The target is a probable 4-carboxymuconolactone decarboxylase.

Target sequence: MEHINQFEKGLENRKKVLGASHVEKSWASADEFNRPMQKLVTEYCWGEIWGDDTLPFKTRSMLNLAMLTAMSQHHELAAHVKGALTNGVTKDEIRAVLMQASVYCGVPLALAAFRVASQAISAYEADAAKA

Starting nanobody, numbered sequentially along the chain: QVQLVESGGGLVQAGGSLRLSCAASGFTFSNYVMWWYRQAPGKEREWVAAIFSSGSSAWYADSVKGRFTISRDNAKNTVYLQMNSLKPEDTAVYYCNVDFGYRGLQLEEYWGQGTQVTVSA

Backbone model:
């Protein structure tokens, strides 16, 4: 019987990739309806999946950029572009991921993702200049 | 078996303070995040605060931040909620909770019976 959950590991990973403020806002808005989803995201997504070192965080961030582009999930894409930069993904690598998505998912989806990524990169660089 | 027993609730005037306790047994307490939730009459249960297994970090719902402090004593298998500057809106049954994570699609978690906190105007 397994009694250890991945919540603490997941919370730490999520904060490391997406930032403490982002994570705290997500939990501050949690209610009884979405609490099971918040626990699932923290424990399973961020603890179990992101905590599996078969793929490093950098690789996982690039995978997410491609999948979020394909699904047109622009709010999440903006967050994960910033997370990718934190994980050591370069602007050139982000561009390469989105270029690959243009071939496999279609140019209009990739163009929209480039707009979102450009804005997220600019915001990330502006925040880093203030540090 | 896993048991969580809350205590320390009662009637208090607005602006007052209470300290809740939750005694845990039946599992390795020091391995798990401990949670406080509350449920006001006619409302859904909402989370209030959580504390890491070591006690090193805690976080709070916006509605209680700055007024409530969660703490734990791993030697006594007890988690606490210090509630200051209480408001009538804080009136609720307060529950202690632990979860062991998902087994398949089932979240394995346990709840105490709750302790009533009533804050009068």
């Amino acid at each position: 019987m397994e009694h250890i959950n991945q919540f603490e590991k997941g919370l730490e990973n999520r904060k490391k990739v997406l930032g403490a403020s982002h994570v705290e806002k997500s939990w501050a808005s949690a209610d009884e309806f979405n609490r099971p989803m918040q626990k699932l995201v923290t424990e399973y997504c961020w603890g179990e999946i992101w905590g599996d070192d078969t793929l490093p965080f950098k690789t996982r961030s690039m995978l997410n950029l491609a999948m979020l582009t394909a699904m047109s999930q622009h709010h999440e894409l903006a967050a994960h572009v910033k997370g990718a930069l934190t994980n050591g993904v370069t602007k050139d690598e982000i561009r390469a991921v989105l270029m690959q998505a243009s071939v496999y998912c279609g140019v209009p989806l990739a163009l929209a993702a480039f707009r979102v990524a450009s804005q997220a990169i600019s915001a990330y660089e502006a925040d880093a200049a203030k540090a | 078996q896993v048991q969580l027993v809350e205590s320390g609730g009662g009637l208090v005037q607005a602006g007052g303070s209470l300290r809740l306790s939750c005694a845990a047994s039946g599992f390795t307490f020091s391995n798990y995040v401990m949670w406080w939730y509350r449920q006001a009459p006619g409302k859904e249960r909402e989370w209030v605060a959580a504390i890491f297994s070591s006690g090193s970090s805690a976080w709070y719902a916006d509605s209680v931040k700055g007024r409530f402090t969660i703490s734990r004593d791993n030697a006594k298998n007890t988690v606490y909620l210090q509630m200051n500057s209480l408001k009538p809106e804080d009136t609720a049954v307060y529950y202690c909770n632990v979860d062991f994570g998902y087994r398949g699609l089932q979240l394995e978690e346990y709840w105490g019976q709750g302790t009533q906190v009533t804050v009068s105007a």

Every structure and effect on binding described here is a computational prediction, presumably a reasonable guess, and none has been measured.

The replacement F100H, in the binder's CDR3, is expected to reduce affinity. Phe100 only grazes the target's His3, Ile4 and Asn5, yet with histidine the nanobody cannot be placed reliably. Such light contacts do not explain the loss, though the hydrophobic ring may help shape the loop.

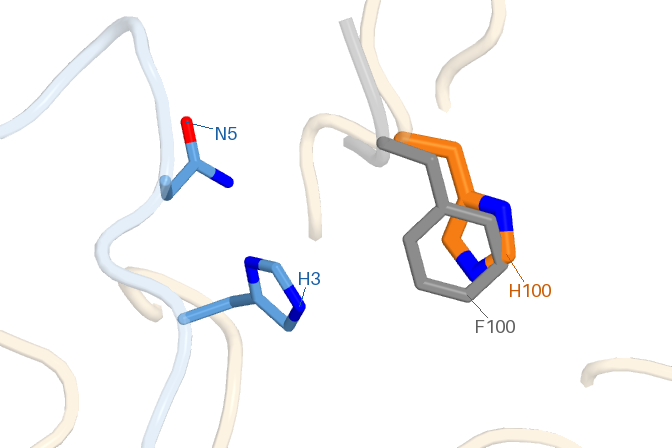
F100H near the target's His3 and Asn5, with the old side chain in gray, the new one in orange and target residues in blue. Dashes in these pictures mark polar contacts in a single prediction; the discussion ignores those that don't recur across predictions.

With Y32R in CDR1, the variant is expected to be a stronger binder and becomes the running best. Tyr32 lies against the target's His3 and hydrogen-bonds to its backbone, whereas arginine merely brushes the target's Asn5. The benefit may arise elsewhere: the binder's Lys65 gains a salt bridge to the target's Glu24, and its Asn97 a hydrogen bond to the target's Lys39. Meanwhile, the binder's Val33 leaves the target's Phe7, and its Asp99 loses a backbone hydrogen bond to Asn5.

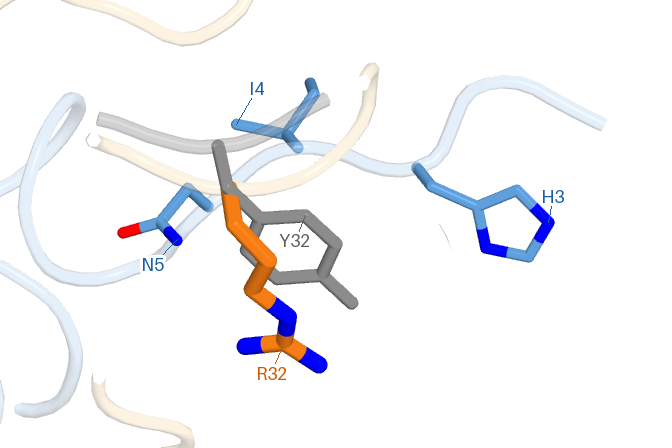
Y32R beside the target's His3, Ile4 and Asn5.

Together, V33T, F52V, S53T and D99S are predicted to be very harmful. In the running best, the binder's Val33, Phe52 and Ser53 converge on the target's helical Glu8, with Phe52 also covering Leu11 and Glu12, while Asp99 pairs with the target's Lys39. The variant has no dependable binding mode. Disturbing several neighbors of Glu8 at once may be responsible, but no single replacement can be blamed.

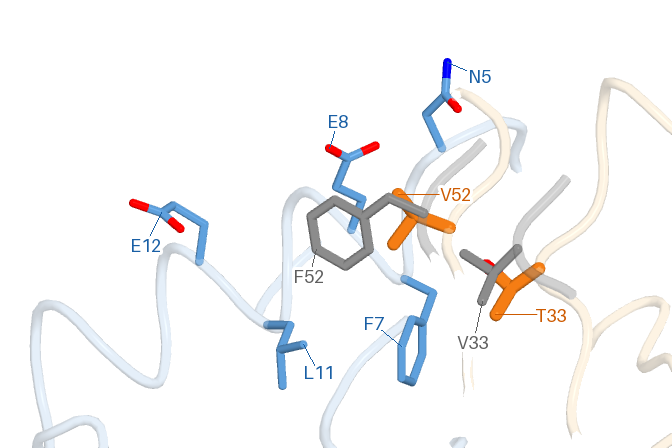
F52V and V33T with the target's Asn5, Phe7, Glu8, Leu11 and Glu12.

Combining N31S, F52L, W59Y and G101L is expected to enhance affinity, and all four enter the running best. The nanobody shifts on the target. Where Gly101 hardly reaches the target's Glu43, leucine nestles against Ile4, Glu43 and Tyr44 and forms a backbone-to-backbone hydrogen bond with Ile4. In CDR2, Tyr59 keeps the tryptophan's contact with the target's Leu11, gives up Phe7 and hydrogen-bonds to Lys15, while Leu52 retains only Glu8. Ser31, like the asparagine before it, just skims the target's Asn5.

Elsewhere, the binder's Arg32 now hydrogen-bonds to the target's Ile4 backbone and Asn5, its Val33 returns to Phe7, and its Tyr102 leaves Pro36 and Leu40. The new CDR3 anchor and the bond to Lys15 are plausible contributors, but this variant cannot separate them.

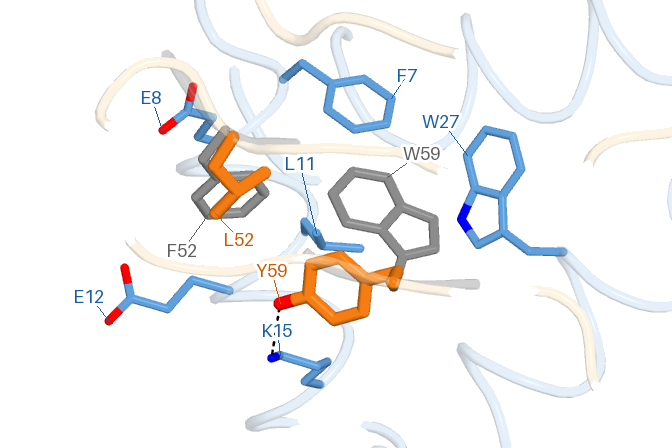
W59Y and F52L with the target's Phe7, Glu8, Leu11, Glu12, Lys15 and Trp27.

Q106R, in CDR3, is expected to give a weaker binder. Gln106 has no lasting contact with the target, and arginine gains only a glancing one with its Met1. The binder's Asp99 also ends up near the target's Glu43, so repulsion between the two acids may contribute.

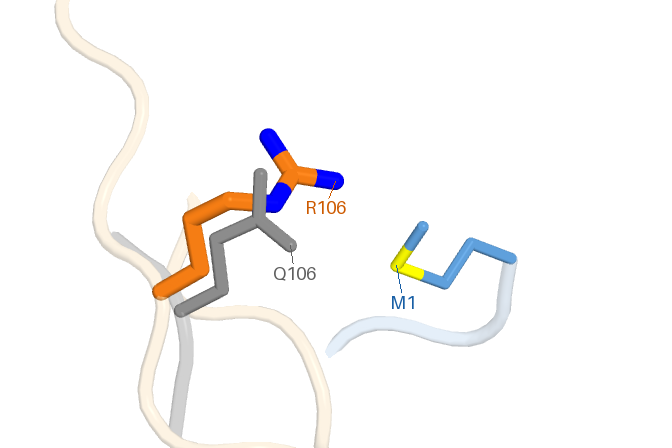
Q106R near the target's Met1.

A large drop in affinity is expected from V33L, L52Y, F100W and L101F together. The original side chains all lean on the target: Val33 on Phe7 and Glu8, Leu52 on Glu8, Phe100 on His3, and Leu101 on Ile4, Glu43 and Tyr44. Each replacement is bulkier, and no convincing complex emerges. Crowding is a reasonable guess, though its location is unclear.

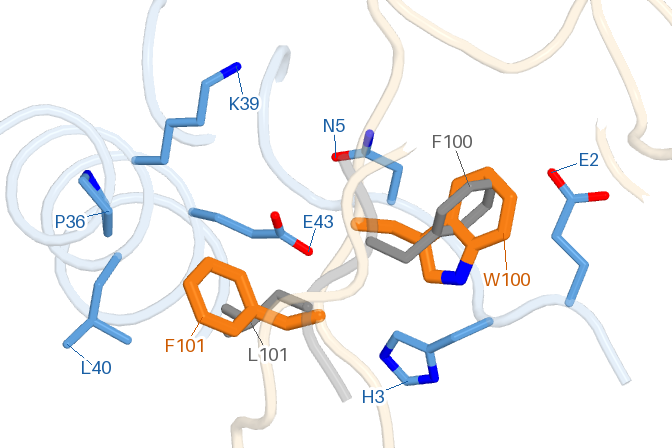
L101F and F100W with the target's Glu2, His3, Asn5, Pro36, Lys39, Leu40 and Glu43.

On its own, D99S is predicted to be helpful, and it joins the running best. Aspartate forms a salt bridge with the target's Lys39, and serine substitutes a hydrogen bond. The binder's Arg103 gains backbone pairing with the target's Glu2, its Leu107 reaches Leu40, and its Tyr59 reaches Glu24. A small neutral group may suit this spot because it engages Lys39 without bringing negative charge toward the target's nearby Glu43. The earlier combination containing D99S therefore probably suffered from its other replacements or their interplay.

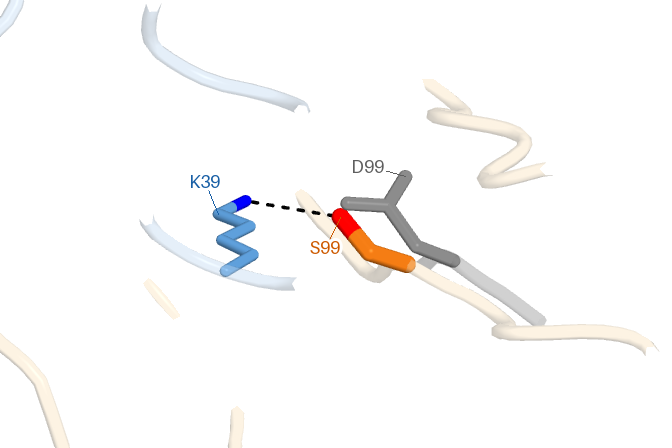
D99S beside the target's Lys39.

The reversal L52F is expected to reduce affinity. Leucine rests on the target's Glu8, and phenylalanine extends that contact to Leu11. However, the binder's Tyr59 loses the target's Glu24 while gaining a hydrogen bond to Glu12, and framework Glu44 loses its hydrogen bond to the target's Glu32 backbone. The larger ring may nudge the nanobody into a poorer fit, outweighing the added local contact.

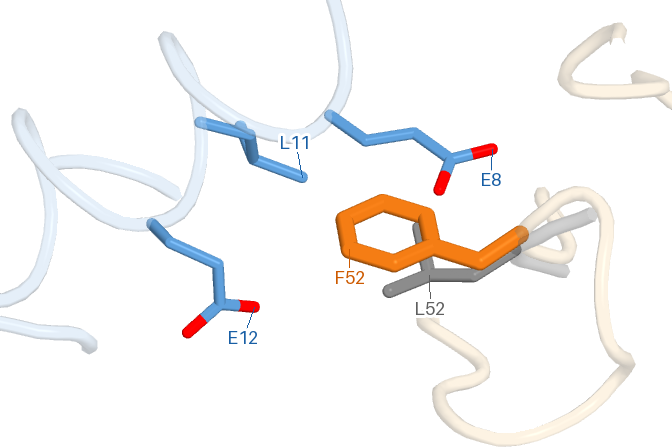
L52F with the target's Glu8, Leu11 and Glu12.

The variant carrying V33Y, L52R, S99E and L101S is expected to be a much weaker binder. Its position on the target is uncertain. It puts larger residues at binder positions 33 and 52 beside the target's Glu8, returns an acid to the site facing Lys39, and removes the leucine that lies among Ile4, Leu40, Glu43 and Tyr44. Any of these could matter.

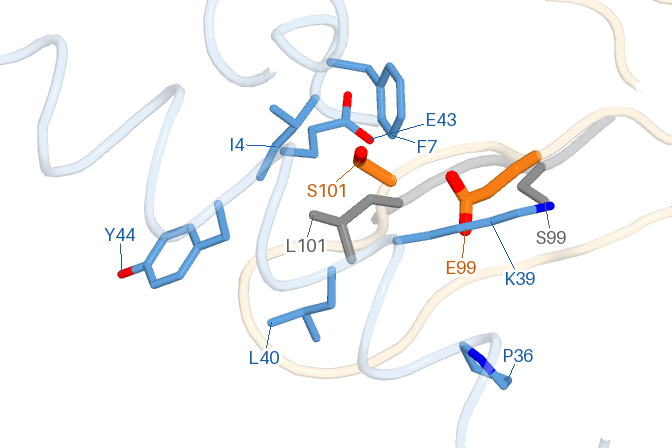
L101S and S99E, laid onto the earlier design's pose, with the target's Ile4, Phe7, Pro36, Lys39, Leu40, Glu43 and Tyr44.

L101Y is predicted to be harmful. Tyrosine keeps the leucine's backbone hydrogen bond to the target's Ile4 and touches the same residues, Ile4, Leu40, Glu43 and Tyr44. The contacts therefore do not explain the decline. This largely hydrophobic patch may simply accommodate a branched aliphatic side chain better than a longer ring with a polar tip.

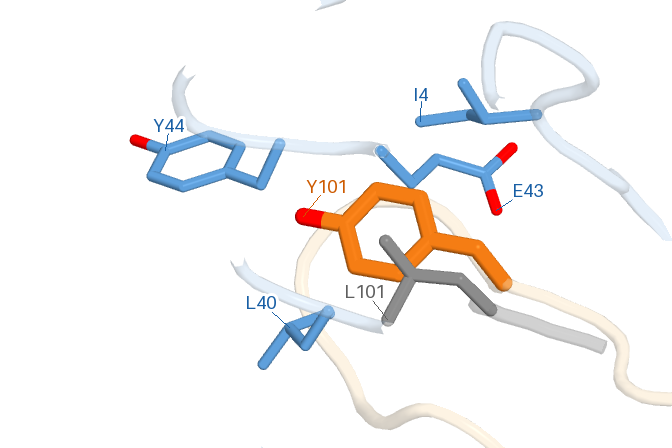
L101Y among the target's Ile4, Leu40, Glu43 and Tyr44.

Taken together, W35L, S53R, F100V and L101V are expected to reduce affinity sharply. The binder's Trp35 spans the target's Phe7, Trp27 and Lys39, and its Ser53 hydrogen-bonds to Glu8 through both backbone and side chain. Phe100 and Leu101 meet the target's His3 and Ile4. With the three hydrophobic residues shrunk and the serine enlarged, no trustworthy arrangement is found. Lost hydrophobic surface is a plausible cause, but the effects cannot be disentangled.

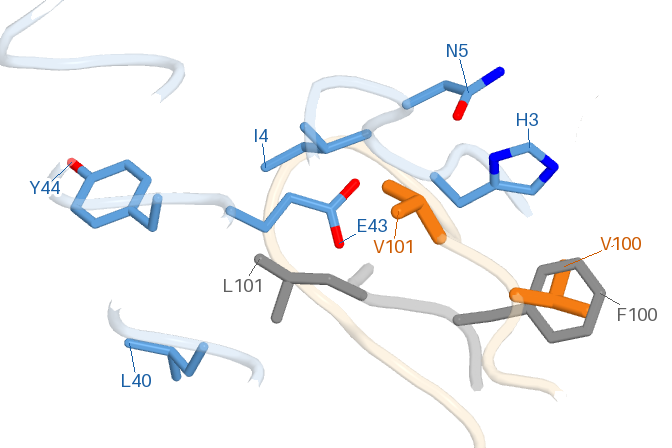
L101V and F100V, laid onto the earlier design's pose, with the target's His3, Ile4, Asn5, Leu40, Glu43 and Tyr44.

Restoring tryptophan with Y59W is expected to make a far weaker binder. Tyr59 lies against the target's Leu11, Glu24 and Trp27 and hydrogen-bonds to Lys15. Tryptophan touches only Phe7 and Leu11, and the binder's Glu44 also loses hold of the target's Glu32. Tyrosine seems to suit this site by combining a ring for the hydrophobic residues with a hydroxyl for the lysine, which suggests it contributed to the earlier gain.

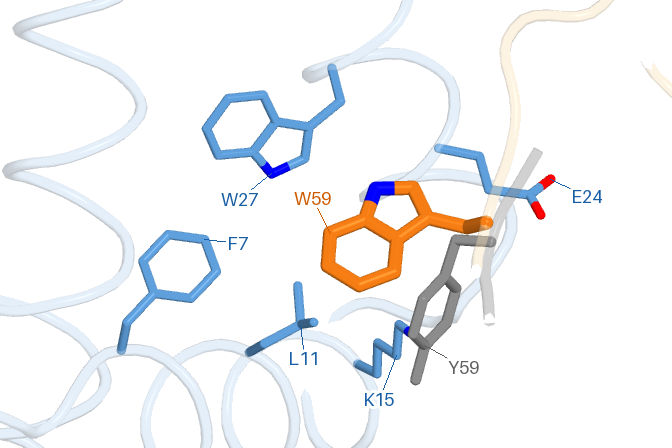
Y59W with the target's Phe7, Leu11, Lys15, Glu24 and Trp27.

E109P, late in CDR3, is predicted to be severely harmful. Glu109 lies along the target's Arg35 and forms salt bridges with both Arg35 and Lys39. With proline, the complex no longer settles into a credible arrangement. Proline removes the charge and restricts the backbone, and either could account for the result.

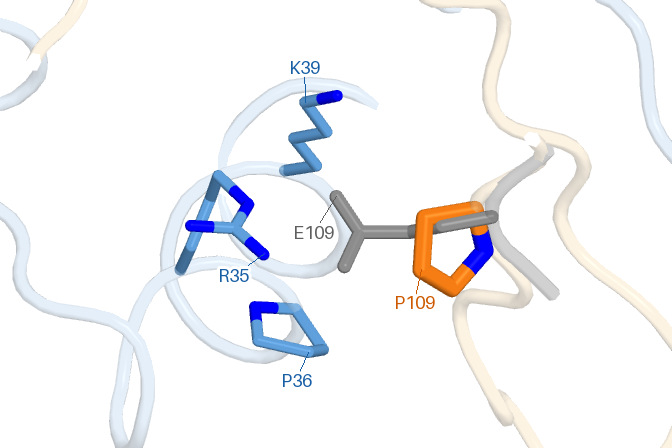
E109P, laid onto the earlier design's pose, with the target's Arg35, Pro36 and Lys39.

Affinity is expected to fall steeply with L52V, Y59S, Y102R and R103P. In the running best, Tyr102 covers the target's Met1, Glu2 and His3, and Arg103 holds Glu2 by a salt bridge and backbone pairing. The variant alters this grip, shortens the binder's contact with Glu8 at position 52 and removes its ring at 59. It cannot be positioned with confidence, perhaps because two separate regions are disturbed at once.

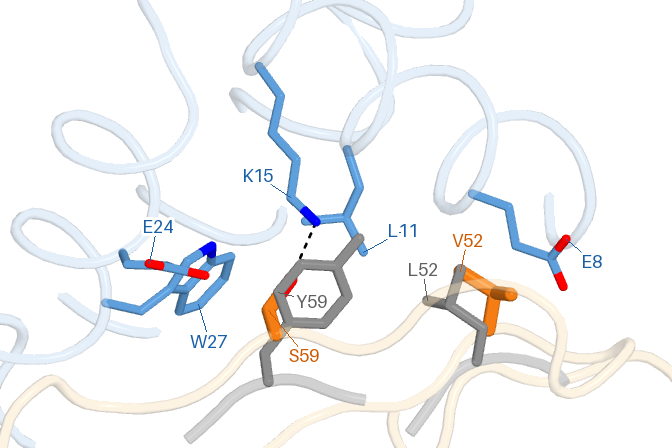
Y59S and L52V with the target's Glu8, Leu11, Lys15, Glu24 and Trp27.

The replacement E109D is expected to reduce affinity greatly. Aspartate keeps the salt bridge to the target's Arg35 but loses the one to Lys39, along with the close packing against Arg35. The binder's framework Glu44 and Arg45 also lose hydrogen bonds to the target's Glu32. Charge alone appears insufficient here: glutamate's extra methylene probably lets it reach both basic residues.

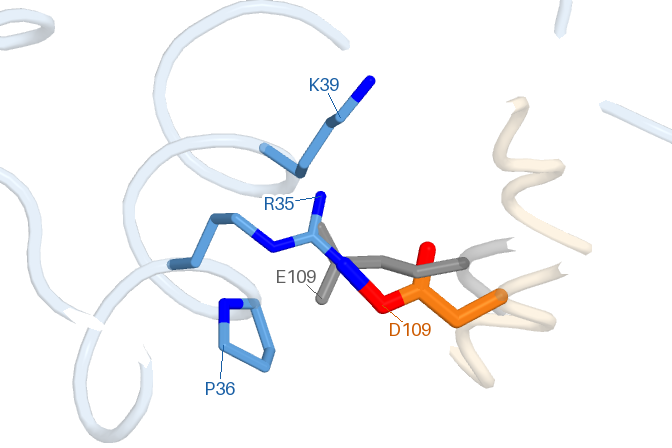
E109D with the target's Arg35, Pro36 and Lys39.

Y102F is predicted to be harmless but no real gain, so the running best keeps tyrosine. Either ring lies across the target's Met1, Glu2 and His3, suggesting that the hydroxyl adds little. Elsewhere, the binder's Leu52 picks up the target's Leu11 while its Leu107 lets go of Leu40.

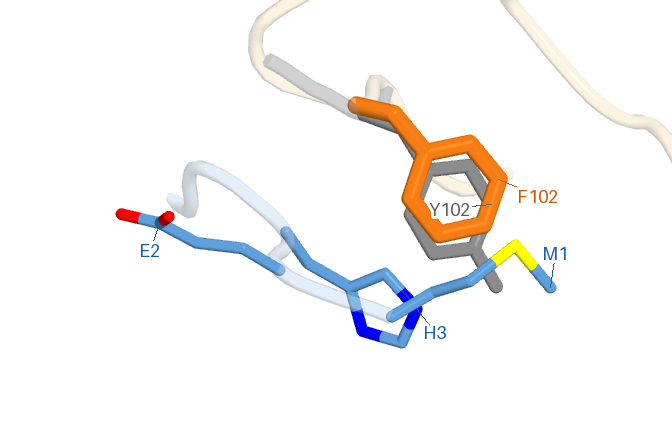
Y102F against the target's Met1, Glu2 and His3.

With Y59F, F100I, L105F and L107I, a much weaker binder is expected. Position 59 loses the hydroxyl that can bond to the target's Lys15. The other replacements reshape CDR3, where Phe100 meets the target's His3, Leu105 its Tyr44, and Leu107 its Pro36, Lys39 and Leu40. No reliable binding geometry results, so hydrophobic character alone seems not to be enough, although the responsible replacement is unknown.

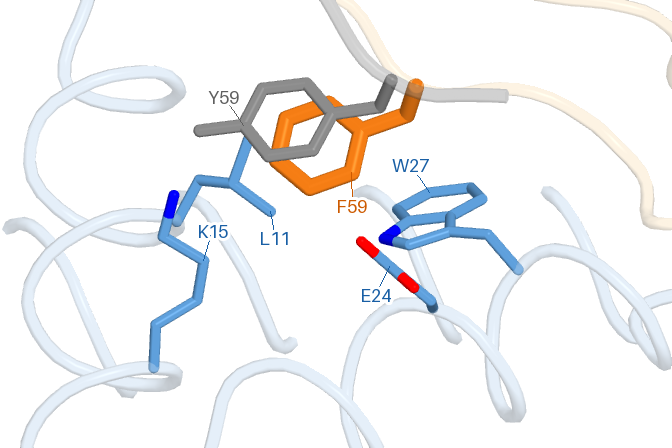
Y59F with the target's Leu11, Lys15, Glu24 and Trp27.

L105H is expected to leave affinity about unchanged and is not carried forward. Leucine touches the target's Tyr44, whereas histidine also hydrogen-bonds to it and reaches Leu40. The binder's Arg103, however, loses its backbone pairing with the target's Glu2, which may cancel the gain.

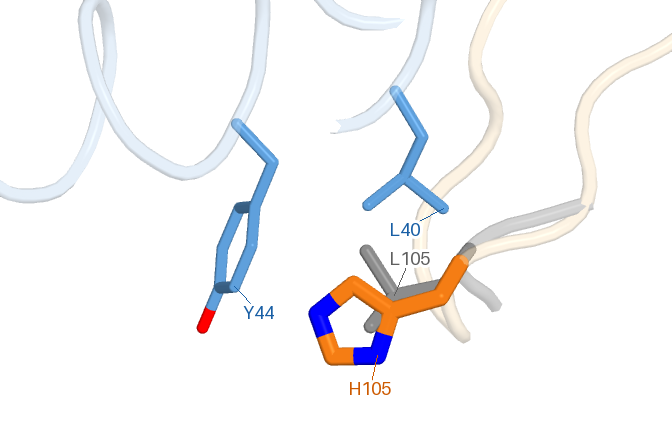
L105H beside the target's Leu40 and Tyr44.

The best design overall carries N31S, Y32R, F52L, W59Y, D99S and G101L. It is expected to be a far stronger binder than the starting nanobody, though its modelled interface is only moderately certain.

Final sequence: QVQLVESGGGLVQAGGSLRLSCAASGFTFSSRVMWWYRQAPGKEREWVAAILSSGSSAYYADSVKGRFTISRDNAKNTVYLQMNSLKPEDTAVYYCNVSFLYRGLQLEEYWGQGTQVTVSA

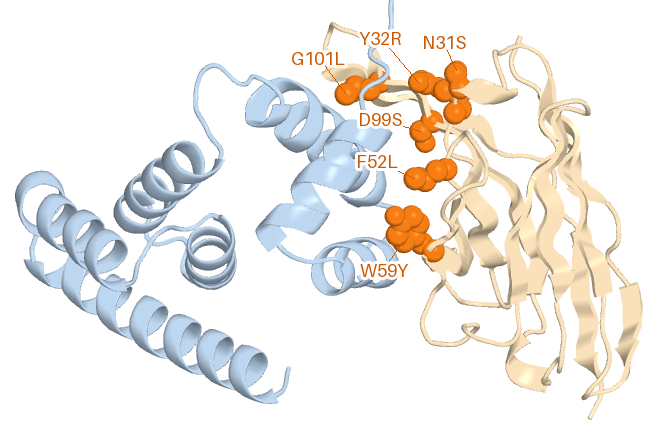
The whole final complex, with the target in pale blue, the binder in pale orange and side chains that differ from the start as orange spheres.

The predictions favor a binder that meets the target's Arg35 and Lys39 with a full-length glutamate at 109, and Lys39 with a small neutral serine at 99. They favor tyrosine at binder position 59, spanning the target's Leu11, Lys15, Glu24 and Trp27, and leucine at 52 against Glu8. Arginine is preferred to tyrosine at 32, for reasons the local contacts leave unclear.

In CDR3, the preferred residues are phenylalanine at 100 and leucine at 101, which sits among the target's Ile4, Leu40, Glu43 and Tyr44. Position 102 accepts tyrosine or phenylalanine, and 105 leucine or histidine. The binder's Val33, Trp35, Ser53, Arg103 and Leu107 also carry the modelled interface, but they are changed only in groups, so their individual needs remain uncertain.

The predictions argue against larger rings at binder positions 52, 59 and 101, aspartate at 99, histidine at 100, arginine at 106, and aspartate or proline at 109. Side chains of the right length and shape appear to matter more on this target than added bulk or extra local contacts.